Designing a minibinder against a DUF6457 domain-containing protein

The target is a DUF6457 domain-containing protein from Micrococcales.

Target sequence: MTDQHLPNLTEWLEMVAVELDLPSDVVAPGPILEMTKDVAHGIVRPGAPTSSYLVGVALGLRLAAQSEAGEDTVPAEDQLKELSEQVRDLVARTRRDAGVDTDPKD

Starting minibinder: PSRKEQVEELMLRKFGASLMRVADENGGRLSDEQVSLIMNILMIGFEVFLNPDDEEDDDEWDEEDERDIEEFIEFLQNM

This is the structural model for those sequences.
């Protein structure tokens, strides 16, 4: 009988990856998923779909510009990660500038 | 159709139209693969919007949930 202490999703996926001899980055949550959760929880819930759309458009426009210039295209996956991290940094900065560290005792 | 399906349909229609305008403004340079990627990324954000805490969705939405949903619907309708 399993007890109440089961692994959380991240722990479980790491365990499965080890069992199947997979690289650990196979189970990491996608950067866009992490970004959308940061926006939804840290800014405003409808920001999840709307910010994701804007990141997607930014990515698509970058890929199109690189293709037109004839440059070697950085993989879309890597550019999505970079863009997602930029938005996560913006979330953090926005919350700090807004005084998020001020708890509800005000 | 459920309220969630109605919101999803409205969202896909509005953002689909917006993306077609973006593609037109760039001379139709977004490939089908890029369009699909953008729409898939949108869907990830929508799933987080629907269930930001990964909880069972059969619980009734509280007043904050309803305000968020109404805010999103109004945003979509004004796109």
């Amino acid at each position: 009988m399993t007890d109440q202490h089961l692994p959380n999703l991240t722990e479980w996926l790491e365990m499965v990856a080890v069992e199947l001899d997979l690289p650990s980055d196979v189970v990491a949550p996608g950067p866009i998923l992490e970004m959308t959760k940061d926006v939804a929880h840290g800014i405003v819930r409808p920001g999840a779909p709307t910010s994701s759309y804007l990141v997607g458009v930014a990515l698509g426009l970058r890929l199109a510009a690189q293709s037109e210039a004839g440059e070697d295209t950085v993989p879309a996956e890597d550019q999505l990660k970079e863009l997602s991290e930029q938005v996560r940094d913006l979330v953090a900065r926005t919350r700090r500038d807004a005084g998020v560290d001020t708890d509800p005792k005000d | 159709p459920s309220r969630k399906e109605q919101v999803e349909e409205l969202m896909l229609r509005k953002f689909g139209a917006s993306l077609m305008r973006v593609a037109d403004e760039n001379g139709g340079r977004l490939s089908d693969e890029q369009v699909s990627l953008i729409m898939n990324i949108l869907m990830i954000g929508f799933e987080v919007f629907l269930n930001p805490d990964d909880e069972e969705d059969d619980d009734e939405w509280d007043e904050e949930d309803e305000r968020d949903i109404e805010e999103f619907i109004e945003f979509l309708q004004n796109m």

Every structure and outcome here comes from computational prediction, and no binding has been measured.

Q: What does V48F, in the binder's second helix, do to the starting design?

A: It is predicted to be damaging. Valine rests against target Thr36, Lys37 and Ala48, while phenylalanine trades Ala48 for Ala40. Despite some gains elsewhere, binder Pro52 loses its backbone hydrogen bond to target His41, and binder Ile41 leaves target Leu80. The larger ring may shift the helix. The starting sequence remains the working design.

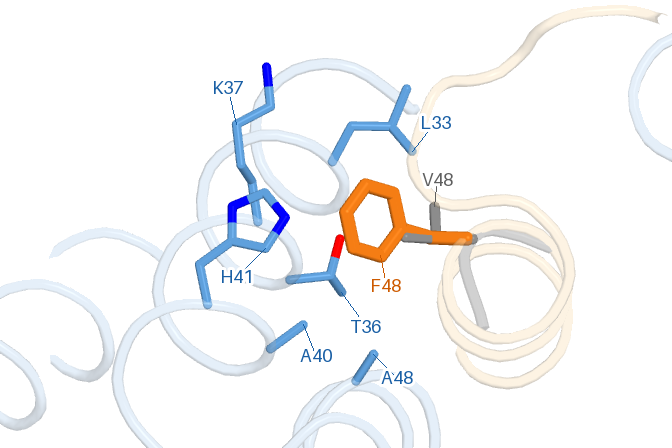
V48F near target Thr36, Lys37, Ala40 and Ala48, with the old side chain (gray) overlaid on the new (orange) and target residues in blue. These views use one predicted model apiece and draw its polar contacts as dashes; some don't hold up in repeat predictions, and the text doesn't count them.

Q: How does a candidate with G45S and F49N in the second helix, and D54Y in the following loop, fare?

A: The set is predicted to be severely damaging and gives no reliable complex. Binder Gly45 grazed the target, Phe49 covered target Arg45, Pro46 and Pro49, and Asp54 formed a salt bridge with target Lys37. Crowding, lost hydrophobic contact or lost charge could each contribute. All three are discarded.

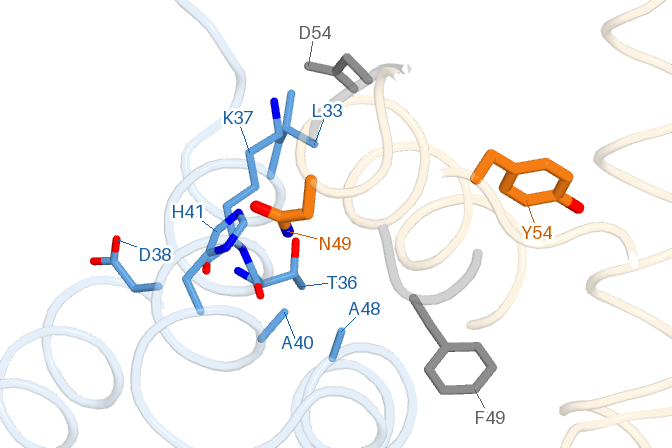
F49N and D54Y overlaid on the earlier pose, near target Lys37, His41 and Ala48.

Q: What about I38S, D54T and F72T together?

A: Severe damage is predicted, with no trustworthy binding arrangement. Binder Ile38 lay against target Tyr53, Gly56 and Val57, and binder Phe72 against target Pro46 and Pro49. Small polar replacements probably cover these surfaces poorly, and threonine cannot keep the salt bridge to target Lys37. The effects cannot be separated, and none of the substitutions is kept.

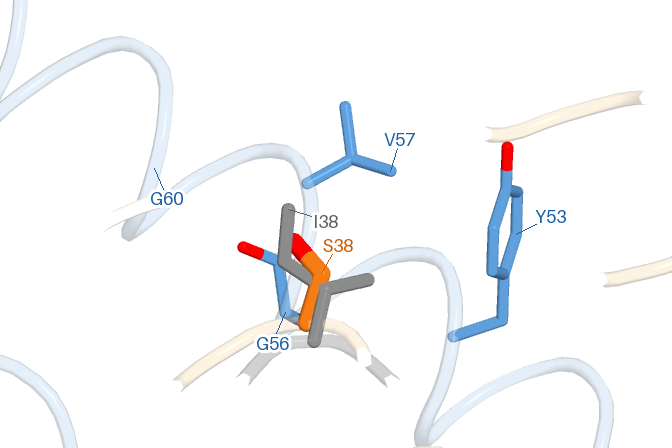
I38S overlaid on the earlier pose, beside target Tyr53, Gly56 and Val57.

Q: What happens with L19R, Q34L and F75L, one in each binder helix?

A: This candidate is predicted to be strongly damaging and cannot be placed reliably. Binder Leu19 made a backbone hydrogen bond to target Tyr53, Gln34 touched target Leu63, and Phe75 touched target Thr50. A charged arginine may suit this largely nonpolar area badly, but no single culprit can be named. The working design is unchanged.

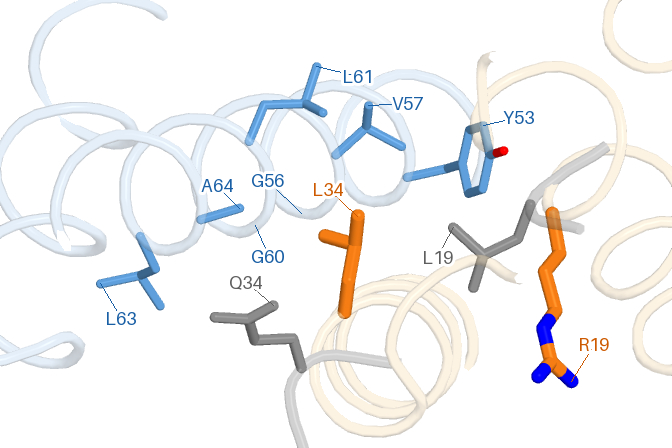
Q34L and L19R overlaid on the earlier pose, near target Tyr53, Val57 and Leu63.

Q: What is the effect of F72L alone, in the third helix?

A: It is predicted to be tolerated. Leucine meets target Pro46 and Pro49 just as phenylalanine does, suggesting that hydrophobic bulk serves here without an aromatic ring. Binder Arg29 also picks up a contact with target Glu68. With no clear gain, the working design retains Phe72.

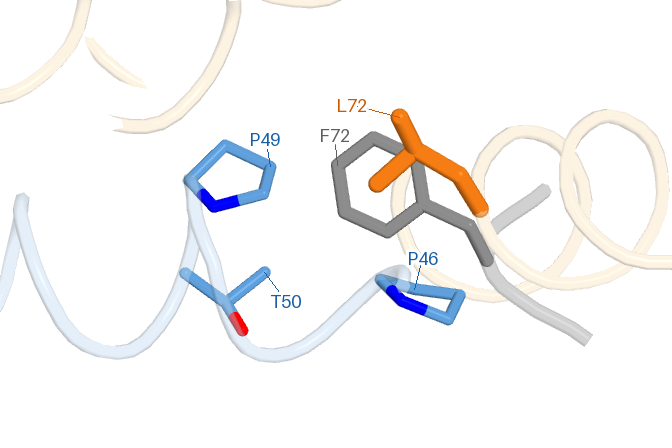
F72L beside target Pro46, Pro49 and Thr50.

Q: How do I38Q, L42I and G45M, all in the second helix, work out?

A: They are predicted to be highly damaging, leaving the complex unresolved and the working design as before. Glutamine brings polarity to the patch around target Val57, isoleucine reshapes a side chain that touched target Pro49, and methionine needs room where glycine skimmed target Ala48 and Ser52. Any of these could disturb the fit.

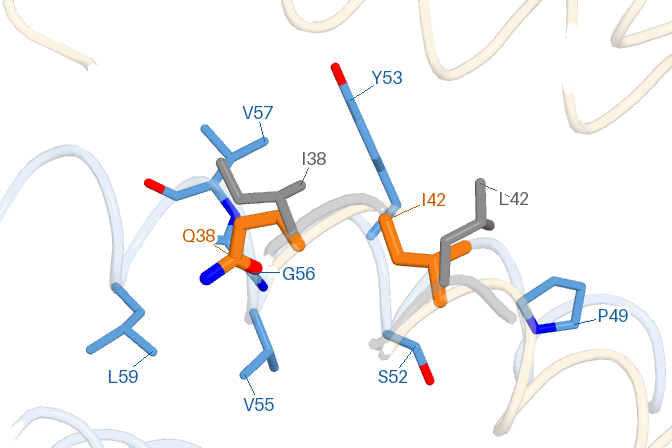
I38Q and L42I overlaid on the earlier pose, near target Pro49, Tyr53 and Val57.

Q: What does L19M do in the first helix?

A: The prediction is that it is damaging, so leucine stays. Both residues make the same backbone hydrogen bond to target Tyr53, and the contacts do not explain the difference. Methionine is more flexible and may hold this region less firmly.

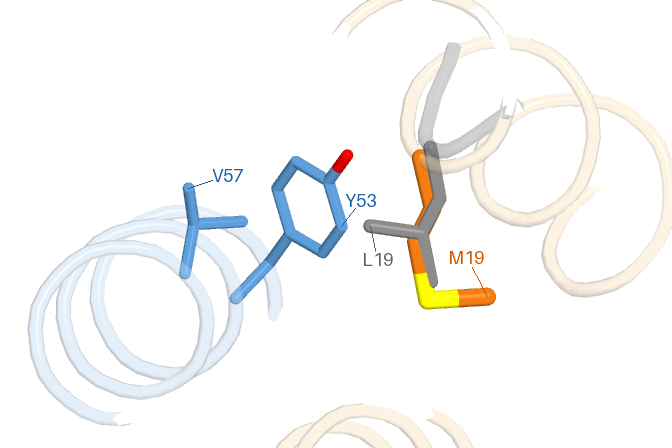
L19M beside target Tyr53 and Val57.

Q: And F49W, at the end of the second helix?

A: This substitution is predicted to be severely damaging, with no dependable placement on the target. Phenylalanine fitted against target Arg45, Pro46 and Pro49 while its backbone hydrogen bonded to Arg45. Tryptophan is also aromatic but larger, which suggests a site that is particular about shape. Phe49 stays.

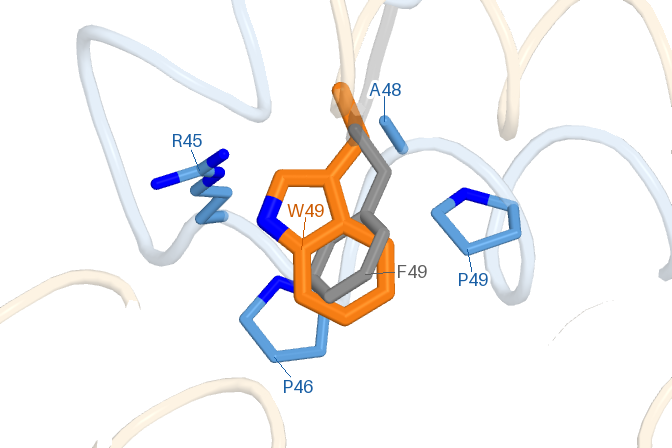
F49W overlaid on the earlier pose, near target Arg45, Pro46 and Pro49.

Q: How does L30H, in the loop between the first two helices, fare?

A: It is predicted to be very damaging and is dropped, as no credible complex emerges. Leucine lay over target Gly60, whose lack of a side chain allows a close approach to the helix. A flat, polar histidine probably fills that nonpolar spot poorly.

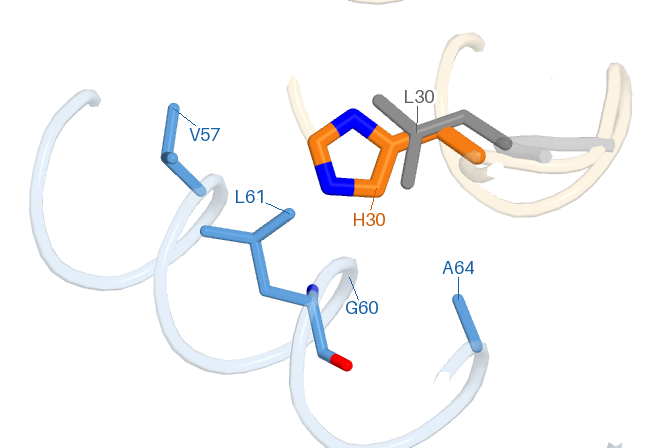
L30H overlaid on the earlier pose, near target Gly60, Leu61 and Ala64.

Q: What follows from D65E in the third helix?

A: A damaging effect is predicted, and Asp65 is retained. Glutamate keeps the salt bridge to target Arg45 and also lies against it. Binder Asp68 loses its own bridge to that arginine, while binder Asp53 gains a hydrogen bond to target His41. The longer acid seems to rearrange this cluster, though the contacts do not establish why that is unfavorable.

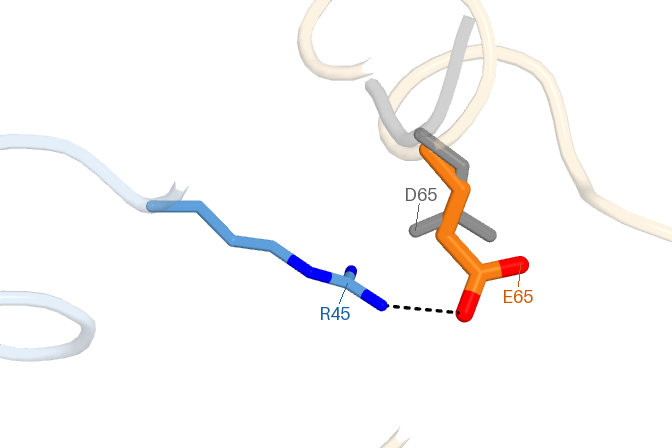
D65E beside target Arg45.

Q: What does S18H do in the first helix?

A: It is predicted to be advantageous. Serine offered target Tyr53 only a hydrogen bond, whereas histidine both bonds to it and rests against it. Binder Leu19 now also leans on Tyr53, binder Leu30 reaches target Leu61, and binder Arg29 touches target Glu68. Fuller enclosure of the tyrosine plausibly explains the gain. This candidate becomes the working design.

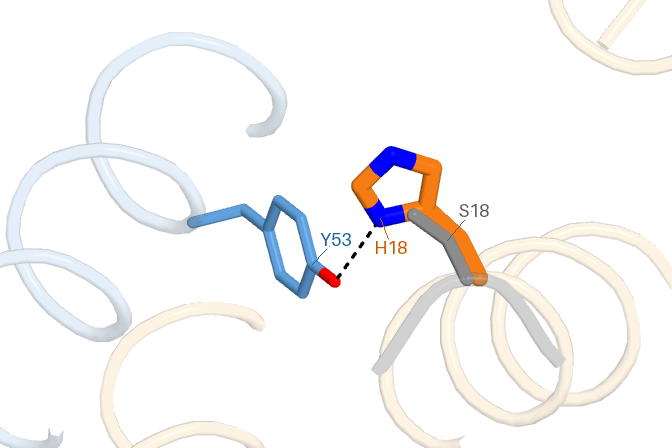
S18H beside target Tyr53.

Q: With His18 in place, what is the effect of I38A in the second helix?

A: It is predicted to be damaging. Isoleucine spans target Tyr53, Gly56 and Val57, but alanine reaches only Gly56. New contacts from binder Gln34 to target Gly60 and binder Ile44 to target Pro29 apparently do not compensate. The site seems to need hydrophobic bulk, and Ile38 stays.

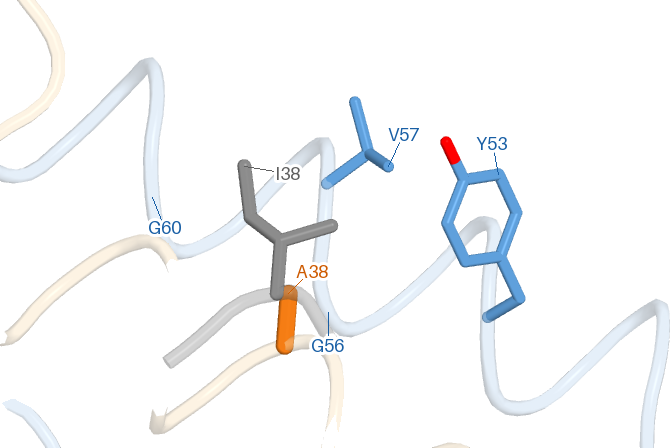
I38A beside target Tyr53, Gly56 and Val57.

Q: How does a candidate combining N26M, D53T and D68Y perform?

A: The combination is predicted to be damaging and is set aside. Binder Met26 touches target Leu61 as asparagine did, and binder position 53 still only brushes target His41. Binder Tyr68 spreads over target Val44, Arg45 and Pro46 but gives up the salt bridge. Binder Leu30 and Gln34 lose contact with target Leu61 and Ala64, respectively. Which substitution is responsible is unclear.

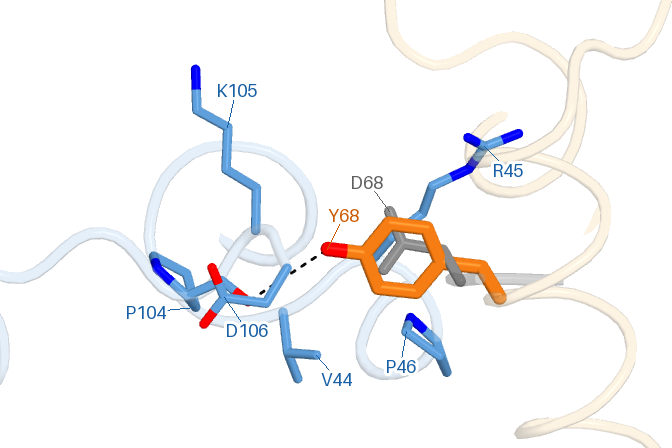
D68Y beside target Val44, Arg45 and Pro46.

Q: What about I41T, G45F and D68Q?

A: Together they are predicted to be severely damaging, yield no convincing complex and are discarded. Binder Ile41 sat against target Ile32, Ser52 and Gly56, and threonine is smaller and more polar. Phenylalanine may not fit where glycine passed close to the target, and glutamine removes a charge facing target Arg45. Their separate costs are unknown.

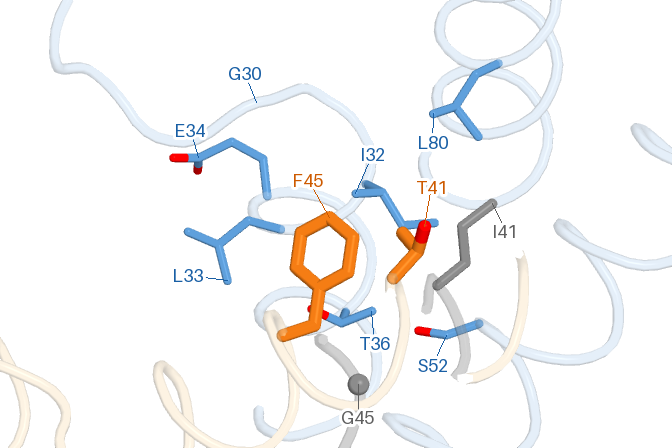
I41T and G45F overlaid on the earlier pose, near target Ile32, Thr36 and Ser52.

Q: What comes of I38D, P52S and E71A?

A: Heavy damage is predicted, with the binder's position left uncertain. Aspartate would put a charge against target Tyr53, Gly56 and Val57, a likely problem given the alanine result. However, binder Pro52 also contacted target His41 and Arg45, and binder Glu71 touched target Pro46, so the cause may be shared. The working design stands.

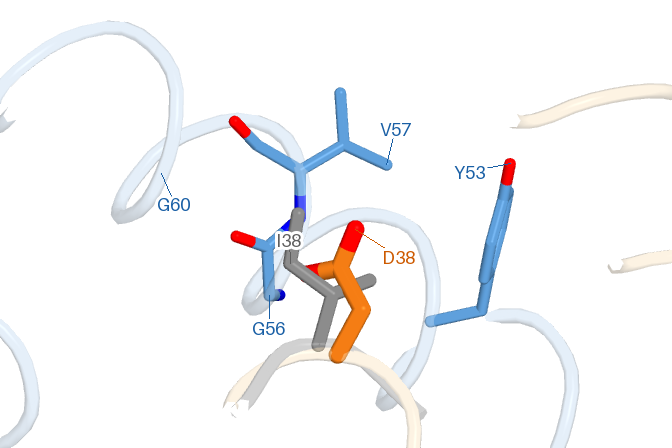
I38D overlaid on the earlier pose, beside target Tyr53, Gly56 and Val57.

Q: What does D68S do by itself in the third helix?

A: It is predicted to be tolerated. Serine still touches target Arg45 without the salt bridge, and binder Asp53 gains a hydrogen bond to target His41. This bridge therefore looks dispensable, perhaps because binder Asp65 also pairs with the arginine. Without an improvement, Asp68 is kept.

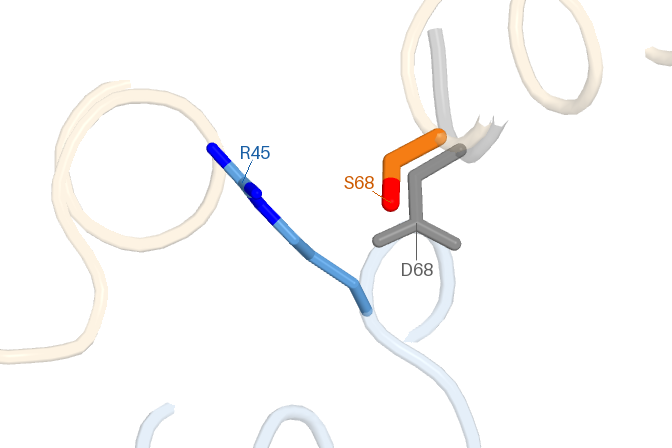
D68S beside target Arg45.

Q: How do R29K in the first loop and E33Q and I41L in the second helix fare?

A: The trio is predicted to be advantageous and joins the working design. Binder Lys29 gives up arginine's salt bridge to target Glu68 and only brushes target Ala64. Binder position 33 has no consistent target contact either way. Binder Leu41 keeps target Ile32, trades Gly56 for Leu80, and makes a backbone hydrogen bond to target Ser52. A better leucine fit is plausible, but no candidate isolates it.

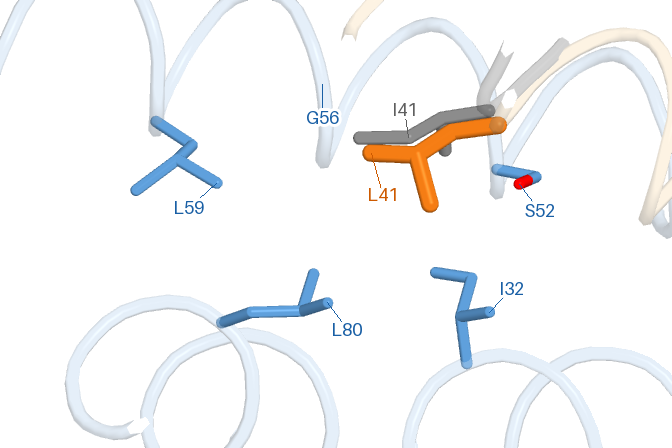
I41L beside target Ile32, Ser52, Gly56 and Leu80.

The best design carries S18H, R29K, E33Q and I41L. It is predicted to improve on the start, and its interface is modelled with confidence.

Final sequence: PSRKEQVEELMLRKFGAHLMRVADENGGKLSDQQVSLIMNLLMIGFEVFLNPDDEEDDDEWDEEDERDIEEFIEFLQNM

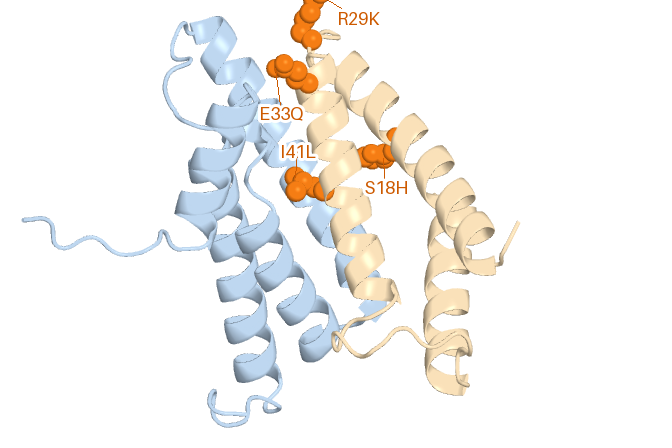
The whole final complex, with the target pale blue, the binder pale orange and side chains that differ from the start as orange spheres.

Against this target, the predictions favor a closely fitted hydrophobic second helix. Binder Ile38 covers target Tyr53, Gly56 and Val57, Leu41 reaches target Ile32 and Leu80, Val48 sits by target Thr36 and Lys37, and Phe49 meets target Arg45, Pro46 and Pro49. Around that helix, they favor binder His18 and Leu19 against target Tyr53, Leu30 over target Gly60, Asp65 paired with target Arg45, and either phenylalanine or leucine at binder position 72. The charge at binder position 68 appears optional.

The predictions argue against larger side chains at binder positions 48 and 49, a small one at 38, histidine at 30, methionine at 19 and glutamate at 65. They also lean toward keeping binder Gly45 and Asp54 and avoiding polar residues at 38, although those changes appear only in combination with others.